# Editing a nanobody against a sigma factor-like helix-turn-helix protein

The target is a sigma factor-like helix-turn-helix DNA-binding protein from *Micromonospora violae*; the sequence shown may be one domain of it.

Target sequence: MDQNLRVLRPDDTTELHVALLQALATLPVRDQAIVVLRHWEDQSVEAVASTLDISVSVVKMQNARALTKLRTLLGQDFVRI

Starting nanobody, numbered like the target sequentially from its first residue: QVQLQESGGGLVQAGGSLRLSCAASGSIADARYVGWYRQAPGKLRELVAAIVSRPFESYADSVKGRFTISRDNAKNTVYLQMNSLKAEDTAVYYCNAALPDSSGKENYWGQGTQVTVSS

Backbone model:
Amino acid sequence: MDQNLRVLRPDDTTELHVALLQALATLPVRDQAIVVLRHWEDQSVEAVASTLDISVSVVKMQNARALTKLRTLLGQDFVRI
Amino acid sequence: QVQLQESGGGLVQAGGSLRLSCAASGSIADARYVGWYRQAPGKLRELVAAIVSRPFESYADSVKGRFTISRDNAKNTVYLQMNSLKAEDTAVYYCNAALPDSSGKENYWGQGTQVTVSS
Repeated sequence: MDQNLRVLRPDDTTELHVALLQALATLPVRDQAIVVLRHWEDQSVEAVASTLDISVSVVKMQNARALTKLRTLLGQDFVRI
Repeated sequence: QVQLQESGGGLVQAGGSLRLSCAASGSIADARYVGWYRQAPGKLRELVAAIVSRPFESYADSVKGRFTISRDNAKNTVYLQMNSLKAEDTAVYYCNAALPDSSGKENYWGQGTQVTVSS
């Protein structure tokens, strides 16, 4: 299940939404784009790779790195639930 | 088919400002992604700023607080406002957008505009 980050959207006003946006902003810029495209726009790894003009391998690696960092910043319950 | 055209580059002193424009020949209102990249001589092209999922703005650490990406729907144009420019900002800047079109292509690039920051 790769929909963990779909619980919160950019137009939410909860404190969890603010914390998510702040945590996202700490990631490298391409990691931020990958996470948003993968999990908010529901794009496949291949579609994200095409959109950002990078390899599928880079998308997979950077998506995994970004989610690990977000779990560290926000807690396991927030990212998975 | 969509075409992207950058403009607004040039020579500027360190500490100065420039605004880059990226005019699209088709609508960018529904784009899932618009971004600005830069490539300095001898370096890989790097993402500088992006609008993802329309409301989410993303910035490289090296430009946070100095650069702002924005969009003007009436002009079908994406902007990069660059303030407090430094010599390390010298590069060719490229506009990129992920747009649907009738040919199935989703990813388009402009030709680039040179930005040169003198010390």

Every structure and every outcome below comes from computer prediction; nothing was measured.

1. The first variant is S53H + N107W. Ser53, in the binder's CDR2, hydrogen-bonds to and packs against Glu41 on a target helix. Asn107, in CDR3, uses its side chain to hydrogen-bond to the target's backbone at Ser50 and Thr51. Introduced into the binder, the pair gives a predicted affinity that is compromised, so the working design stays as it was. The model finds no placement it trusts, so no new contacts can be read. One plausible cost is at 107, where a small polar side chain becomes a large, mostly nonpolar one.

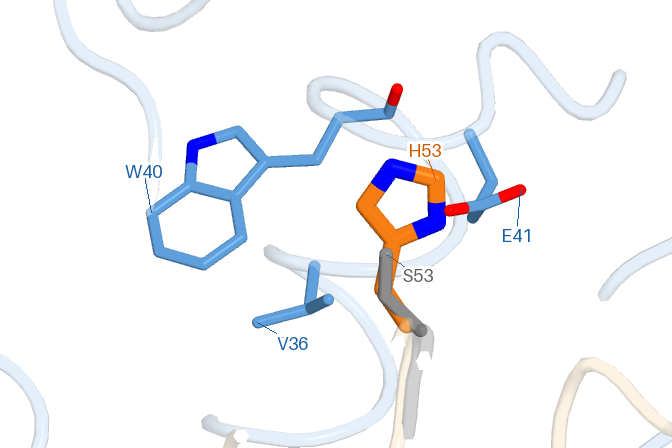
Close-up of S53H, laid onto the earlier design's pose, with the old side chain in gray, the new one in orange and target residues Val36, Trp40 and Glu41 in blue. Dashes in these pictures mark polar contacts in a single prediction; the text follows the consensus of the predictions, so the two can differ.

2. Next comes R32F + S58Q. Arg32, in CDR1, lies only lightly against the target's Leu37, Glu41 and Gln43. Ser58, in CDR2, does more: its side chain hydrogen-bonds to the backbone of Val29 and to Gln32, and it packs on Gln32. Taken on its own, this pair appears to disfavor binding strongly, by prediction, and neither edit is kept. Again the modelled pose is too uncertain to interpret. Phenylalanine does remove a positive charge close to the target's Glu41, which may contribute.

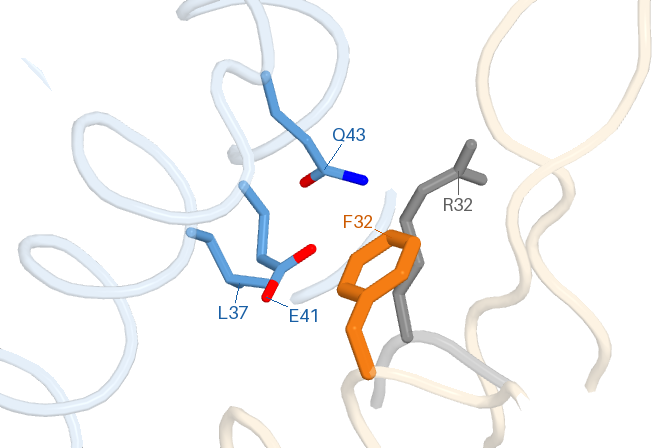
Close-up of R32F, with target residues Leu37, Glu41 and Gln43.

3. This variant is S53T + Y59D. Ser53 still has its hydrogen bond to the target's Glu41, while Tyr59, also in CDR2, makes slight contact with Val29. Flagging S53T + Y59D: probably much looser than the working design, as the model sees it, which therefore carries on unchanged. No reliable pose emerges. Y59D may be part of the cost, since it swaps a large aromatic ring for a negative charge beside a nonpolar valine, but the pairing leaves the two edits unseparated.

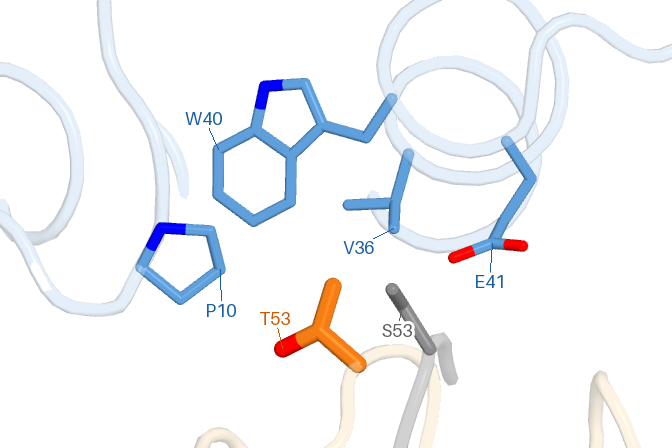
Close-up of S53T, laid onto the earlier design's pose, with target residues Pro10, Val36, Trp40 and Glu41.

4. Here the edits are F56G + Y59W. Phe56 is the broadest contact in CDR2, packing on the target's Leu21, Leu24, Gln32, Val36 and Trp40, all on helices. Tyr59 again touches Val29 only lightly. One would expect the F56G + Y59W variant, compared with the working design, to bind the target far more weakly, and it is set aside. The model cannot place it with confidence. Glycine has no side chain to fill the space of a phenylalanine ring, so losing that nonpolar contact is a likely reason.

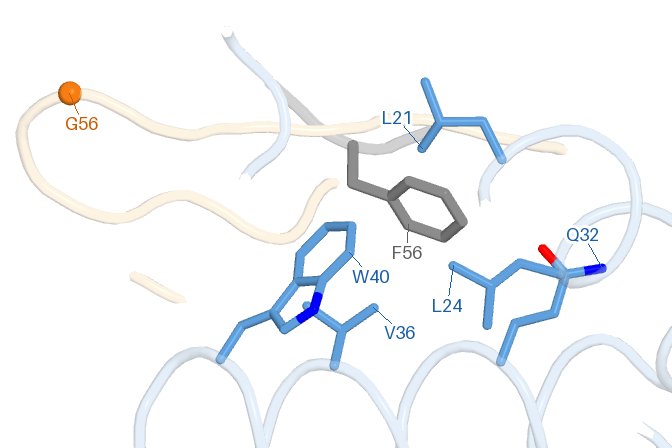
Close-up of F56G, laid onto the earlier design's pose, with target residues Leu21, Leu24, Gln32, Val36 and Trp40.

5. S58E + Y59L returns to two familiar CDR2 positions. Ser58 holds its hydrogen bonds to the target's Val29 backbone and Gln32; Tyr59 has its slight contact with Val29. S58E + Y59L is worth a look, because it is predicted to impair binding to the target severely. The working design is retained. There is no dependable pose from which to read new contacts. Glutamate is longer than serine and charged, and may not fit where the small side chain did.

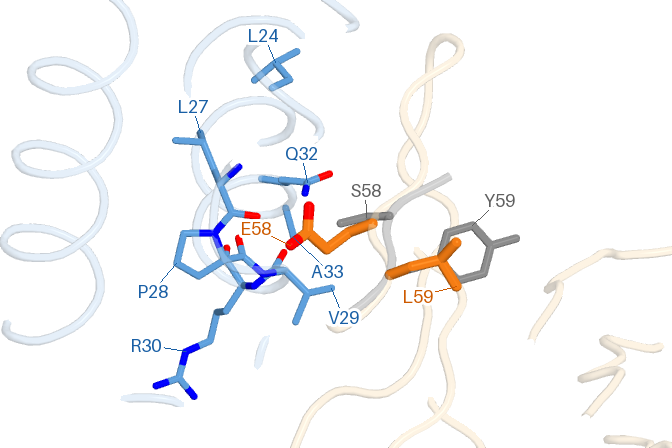
Close-up of S58E and Y59L, laid onto the earlier design's pose, with target residues Leu24, Leu27, Pro28, Val29, Arg30, Gln32 and Ala33.

6. S53G + N107K edits CDR2 and CDR3 together. Ser53 brings its hydrogen bond to the target's Glu41, and Asn107 its side-chain hydrogen bonds to the backbone of Ser50 and Thr51. Predicted interface of S53G + N107K against the target: likely better than that of the working design. Both edits are carried forward. Gly53 now only grazes Glu41, and the binder's Ser58 loses its hydrogen bond to the Val29 backbone. Lys107, however, hydrogen-bonds to the Ser50 backbone, packs on Ser50 and Thr51, and forms a salt bridge with the target's Asp53. That pairing of opposite charges probably helps, though the edits were not tested apart.

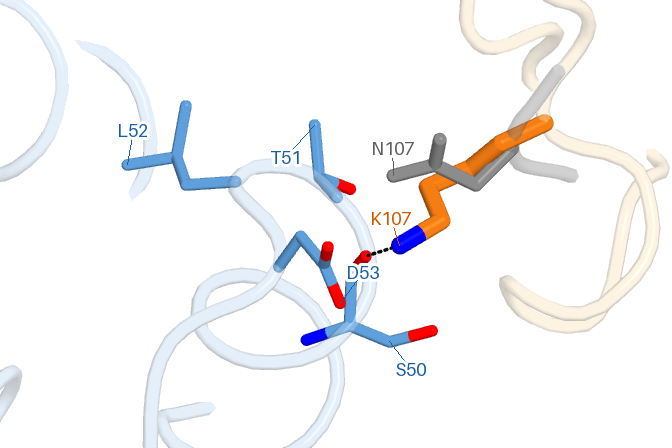
Close-up of N107K, with target residues Ser50, Thr51, Leu52 and Asp53.

7. Y33R + R54L follows. Tyr33, in CDR1, packs on the target's Thr51 and Leu52, while Arg54, in CDR2, lies loosely near Pro10 and Glu41. Introduced into the binder, Y33R + R54L gives a predicted affinity that is badly compromised, and the working design keeps Tyr33 and Arg54. The new arrangement cannot be modelled with confidence. A likely contributor is Y33R, which replaces an aromatic ring with a charged chain against nonpolar Leu52.

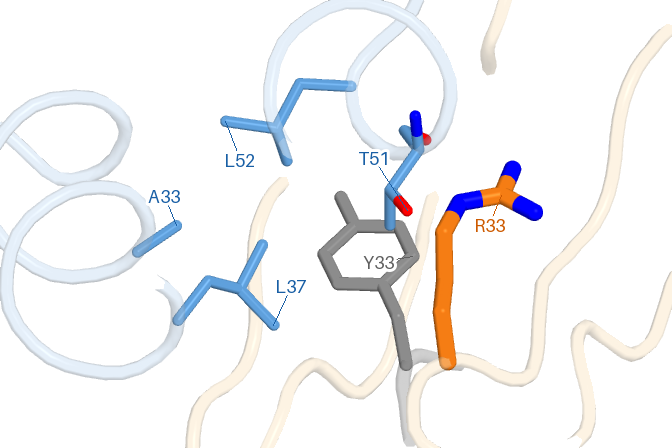
Close-up of Y33R, with target residues Ala33, Leu37, Thr51 and Leu52.

8. The edits are now R32N + G53N. In the working design, Arg32 packs on the target's Leu37 and Gln43 and hydrogen-bonds to Gln43; Gly53 just reaches Glu41. Taken on its own, this pair appears to disfavor binding strongly in the model, and it is dropped. No trustworthy contacts are available for either asparagine. At position 32 the new side chain is shorter and uncharged, so it may not recover what arginine reaches.

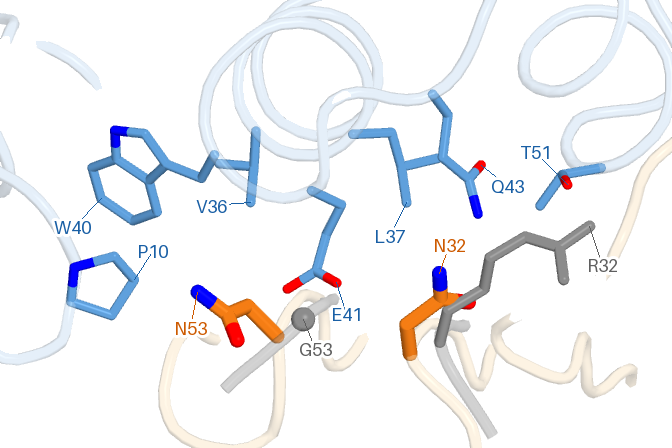
Close-up of R32N and G53N, with target residues Pro10, Val36, Leu37, Trp40, Glu41, Gln43 and Thr51.

9. F56M + G104L tests the CDR2 aromatic again, alongside a CDR3 glycine. Phe56 packs on the target's Leu21, Leu24, Gln32, Val36 and Trp40, and Gly104 hydrogen-bonds to Ser50 through its own backbone. Flagging F56M + G104L: probably looser than the working design, according to the prediction, which remains in place. Met56 keeps only Gln32 and Val36, and Leu104 has no lasting contact. Elsewhere on the binder, Ala60 no longer packs on Val29 and Lys107 loses its salt bridge with Asp53, while Trp109 gains packing on Asp53. The narrower contact at 56 is a probable factor among several losses.

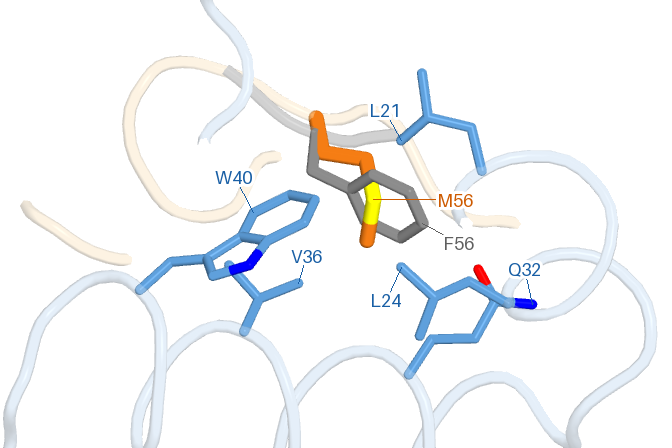
Close-up of F56M, with target residues Leu21, Leu24, Gln32, Val36 and Trp40.

10. In F56Y + S58A, both edits lie in CDR2. Phe56 has its five packing partners on the target; Ser58 packs on and hydrogen-bonds to Gln32. One would expect the F56Y + S58A variant, compared with the working design, to bind the target more tightly, on the model's evidence. Both edits are kept. Tyr56 holds all five packing contacts and adds a hydrogen bond to Gln32. Ala58 still packs on Gln32 but gives up its own hydrogen bond. The polar group gained on an aromatic ring may explain the benefit, although the pair was not split.

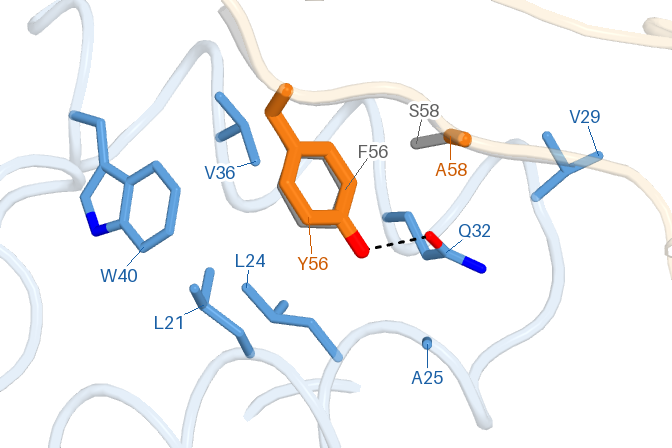
Close-up of F56Y and S58A, with target residues Leu21, Leu24, Ala25, Val29, Gln32, Val36 and Trp40.

11. R32Y + Y56F changes CDR1 and returns position 56 to its original residue. Arg32 packs on the target's Gln43; Tyr56 combines its broad packing with the Gln32 hydrogen bond. R32Y + Y56F is worth a look, because it is predicted to impair binding to the target. Arg32 and Tyr56 stay. Tyr32 packs on Leu37 and Gln43 and hydrogen-bonds to Thr51, and Phe56 keeps the packing without the hydrogen bond. The binder's Arg45 gains a salt bridge with Asp53 and Lys105 packs on Ala47, but Arg54 comes near the target's like-charged Arg9. Loss of the hydrogen bond at 56 may outweigh the gains.

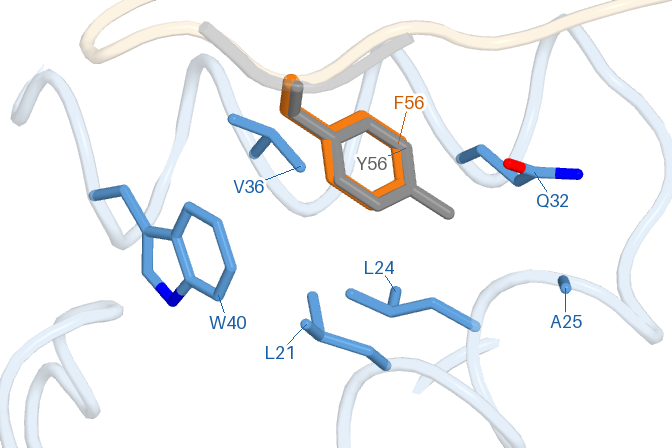
Close-up of Y56F, with target residues Leu21, Leu24, Ala25, Gln32, Val36 and Trp40.

12. G53P + E57F works along CDR2. Gly53 makes slight contact with the target's Glu41, and Glu57 with Gln32. Predicted interface of G53P + E57F against the target: likely worse than that of the working design, which is left alone. Pro53 packs on Glu41, but Phe57 finds no stable partner. The binder's Arg54 gains a hydrogen bond to the backbone of Trp40, yet also sits close to the target's Arg9. Repulsion between those two positive charges may count against the variant; the other contacts do not account for the result.

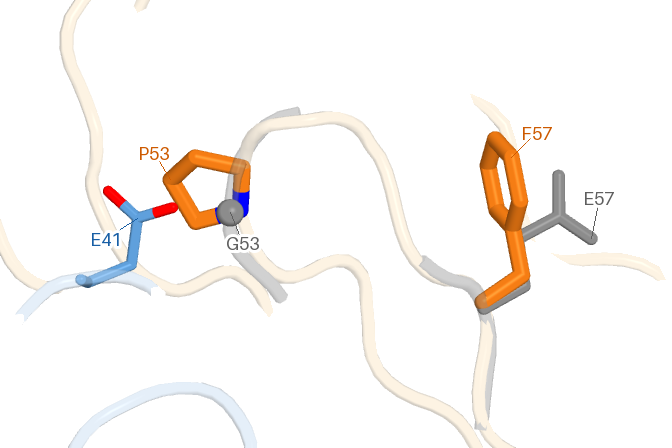
Close-up of G53P and E57F, with target residue Glu41.

13. Y56Q + A58Y revisits the two CDR2 positions facing Gln32 of the target. Tyr56 packs on Leu21, Leu24, Gln32, Val36 and Trp40 and hydrogen-bonds to Gln32; Ala58 packs on Gln32. Introduced into the binder, Y56Q + A58Y gives a predicted affinity that is heavily compromised, and neither edit is adopted. The model offers no firm pose. Glutamine is polar but lacks an aromatic ring, so it probably cannot replace tyrosine against so many nonpolar neighbors.

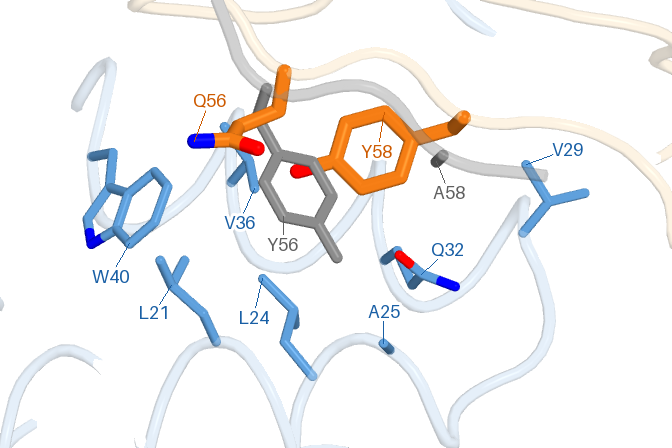
Close-up of Y56Q and A58Y, with target residues Leu21, Leu24, Ala25, Val29, Gln32, Val36 and Trp40.

14. Y59D + S103P brings back an earlier edit with a new partner. Tyr59 lightly touches the target's Val29 and Gln32; Ser103, in CDR3, is just within reach of Glu46, Ala47 and Ser50. Taken on its own, this pair appears to disfavor binding, again by prediction, and the working design stands. Asp59 has the same slight contacts as tyrosine, and Pro103 gains a hydrogen bond from its backbone to Ser50. The binder's Lys64, in the framework, loses its hydrogen bond to the backbone of Ala25, which may be part of the cost.

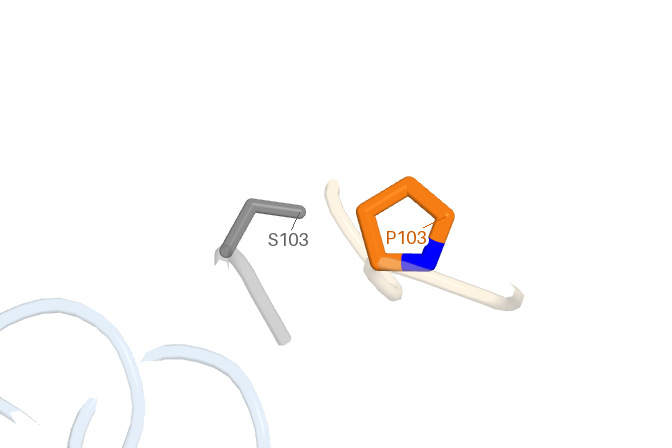
Close-up of S103P, with the old binder laid onto the new pose and no target residue close enough to be drawn.

15. R54F + P55S changes neighbors at the tip of CDR2. Arg54 grazes the target's Glu41, and Pro55 has no steady contact. Flagging R54F + P55S: probably tighter than the working design, if the model is right. Both edits are carried forward. Their own contacts hardly change: Phe54 still only grazes Glu41 and Ser55 touches nothing consistently. The visible gain is in CDR1, where Arg32 now hydrogen-bonds to the backbone of Glu41. Why these edits favor that contact is not clear from the model.

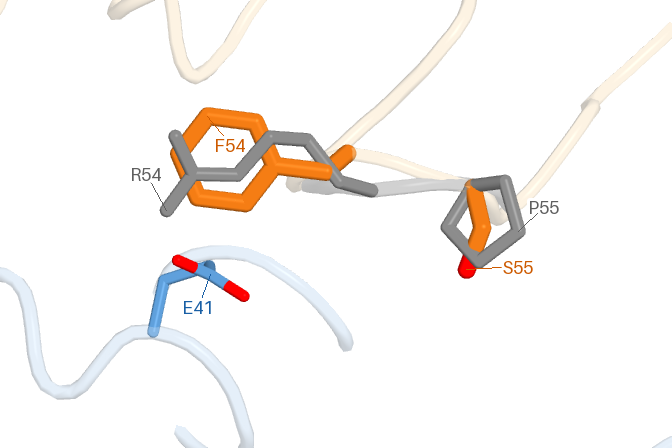
Close-up of R54F and P55S, with target residue Glu41.

16. The last variant is R32K + G53R. Arg32 hydrogen-bonds to the backbone of the target's Glu41, packs on it and forms a salt bridge with it; Gly53 lightly touches Val36 and Glu41. One would expect the R32K + G53R variant, compared with the working design, to bind the target far more weakly, in the model's estimate. It is not adopted. Lys32 turns to Gln43 and Thr51, while Arg53 takes over the packing and salt bridge with Glu41. Ala98, in CDR3, stops packing on Thr51. The charge pair survives from a new position, so charge alone does not seem to be enough.

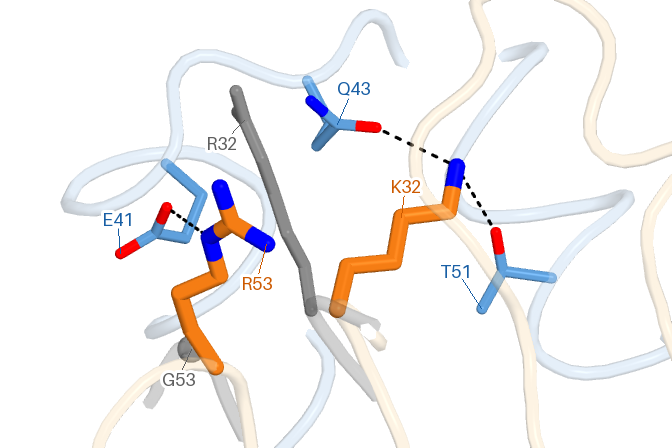
Close-up of R32K and G53R, with target residues Glu41, Gln43 and Thr51.

The best design overall is therefore the one formed at variant 15. It carries S53G, R54F, P55S, F56Y, S58A and N107K, and is predicted to bind far better than the starting nanobody.

Final design: QVQLQESGGGLVQAGGSLRLSCAASGSIADARYVGWYRQAPGKLRELVAAIVGFSYEAYADSVKGRFTISRDNAKNTVYLQMNSLKAEDTAVYYCNAALPDSSGKEKYWGQGTQVTVSS

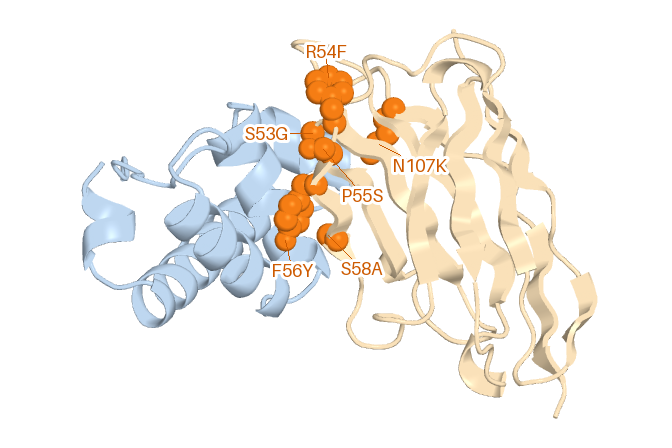
The whole final complex, with the target in pale blue, the binder in pale orange and the side chains that differ from the start as orange spheres.

What does this target want from a binder? The predictions favor a broad aromatic at binder position 56, set among the target's Leu21, Leu24, Val36 and Trp40. Tyrosine looks best because it also hydrogen-bonds to Gln32; glycine, methionine and glutamine all appeared in weaker pairs. Tyr33 plays a similar, smaller role against Thr51 and Leu52.

Charge matters at the edges. Lys107 suits Asp53 and the nearby Ser50 backbone, where tryptophan did not. Arg32 suits Glu41, and phenylalanine, asparagine, tyrosine and lysine all fared worse there, though always with a second edit.

Small residues are favored at 53 and 58. Glycine at 53 was part of a gain, while histidine, threonine, asparagine, proline and arginine were not. Alanine at 58 did better than the longer glutamine, glutamate or tyrosine. Tyr59 is best left alone, although its slight contacts do not show why. Phe54 and Ser55 came with a gain, but through no clear contact of their own.

The predictions therefore advise against shrinking or breaking up the aromatic at 56, adding bulk at 53 or 58, or giving up the positive charges at 32 and 107. Since every variant joined two edits, these lessons about single positions remain provisional.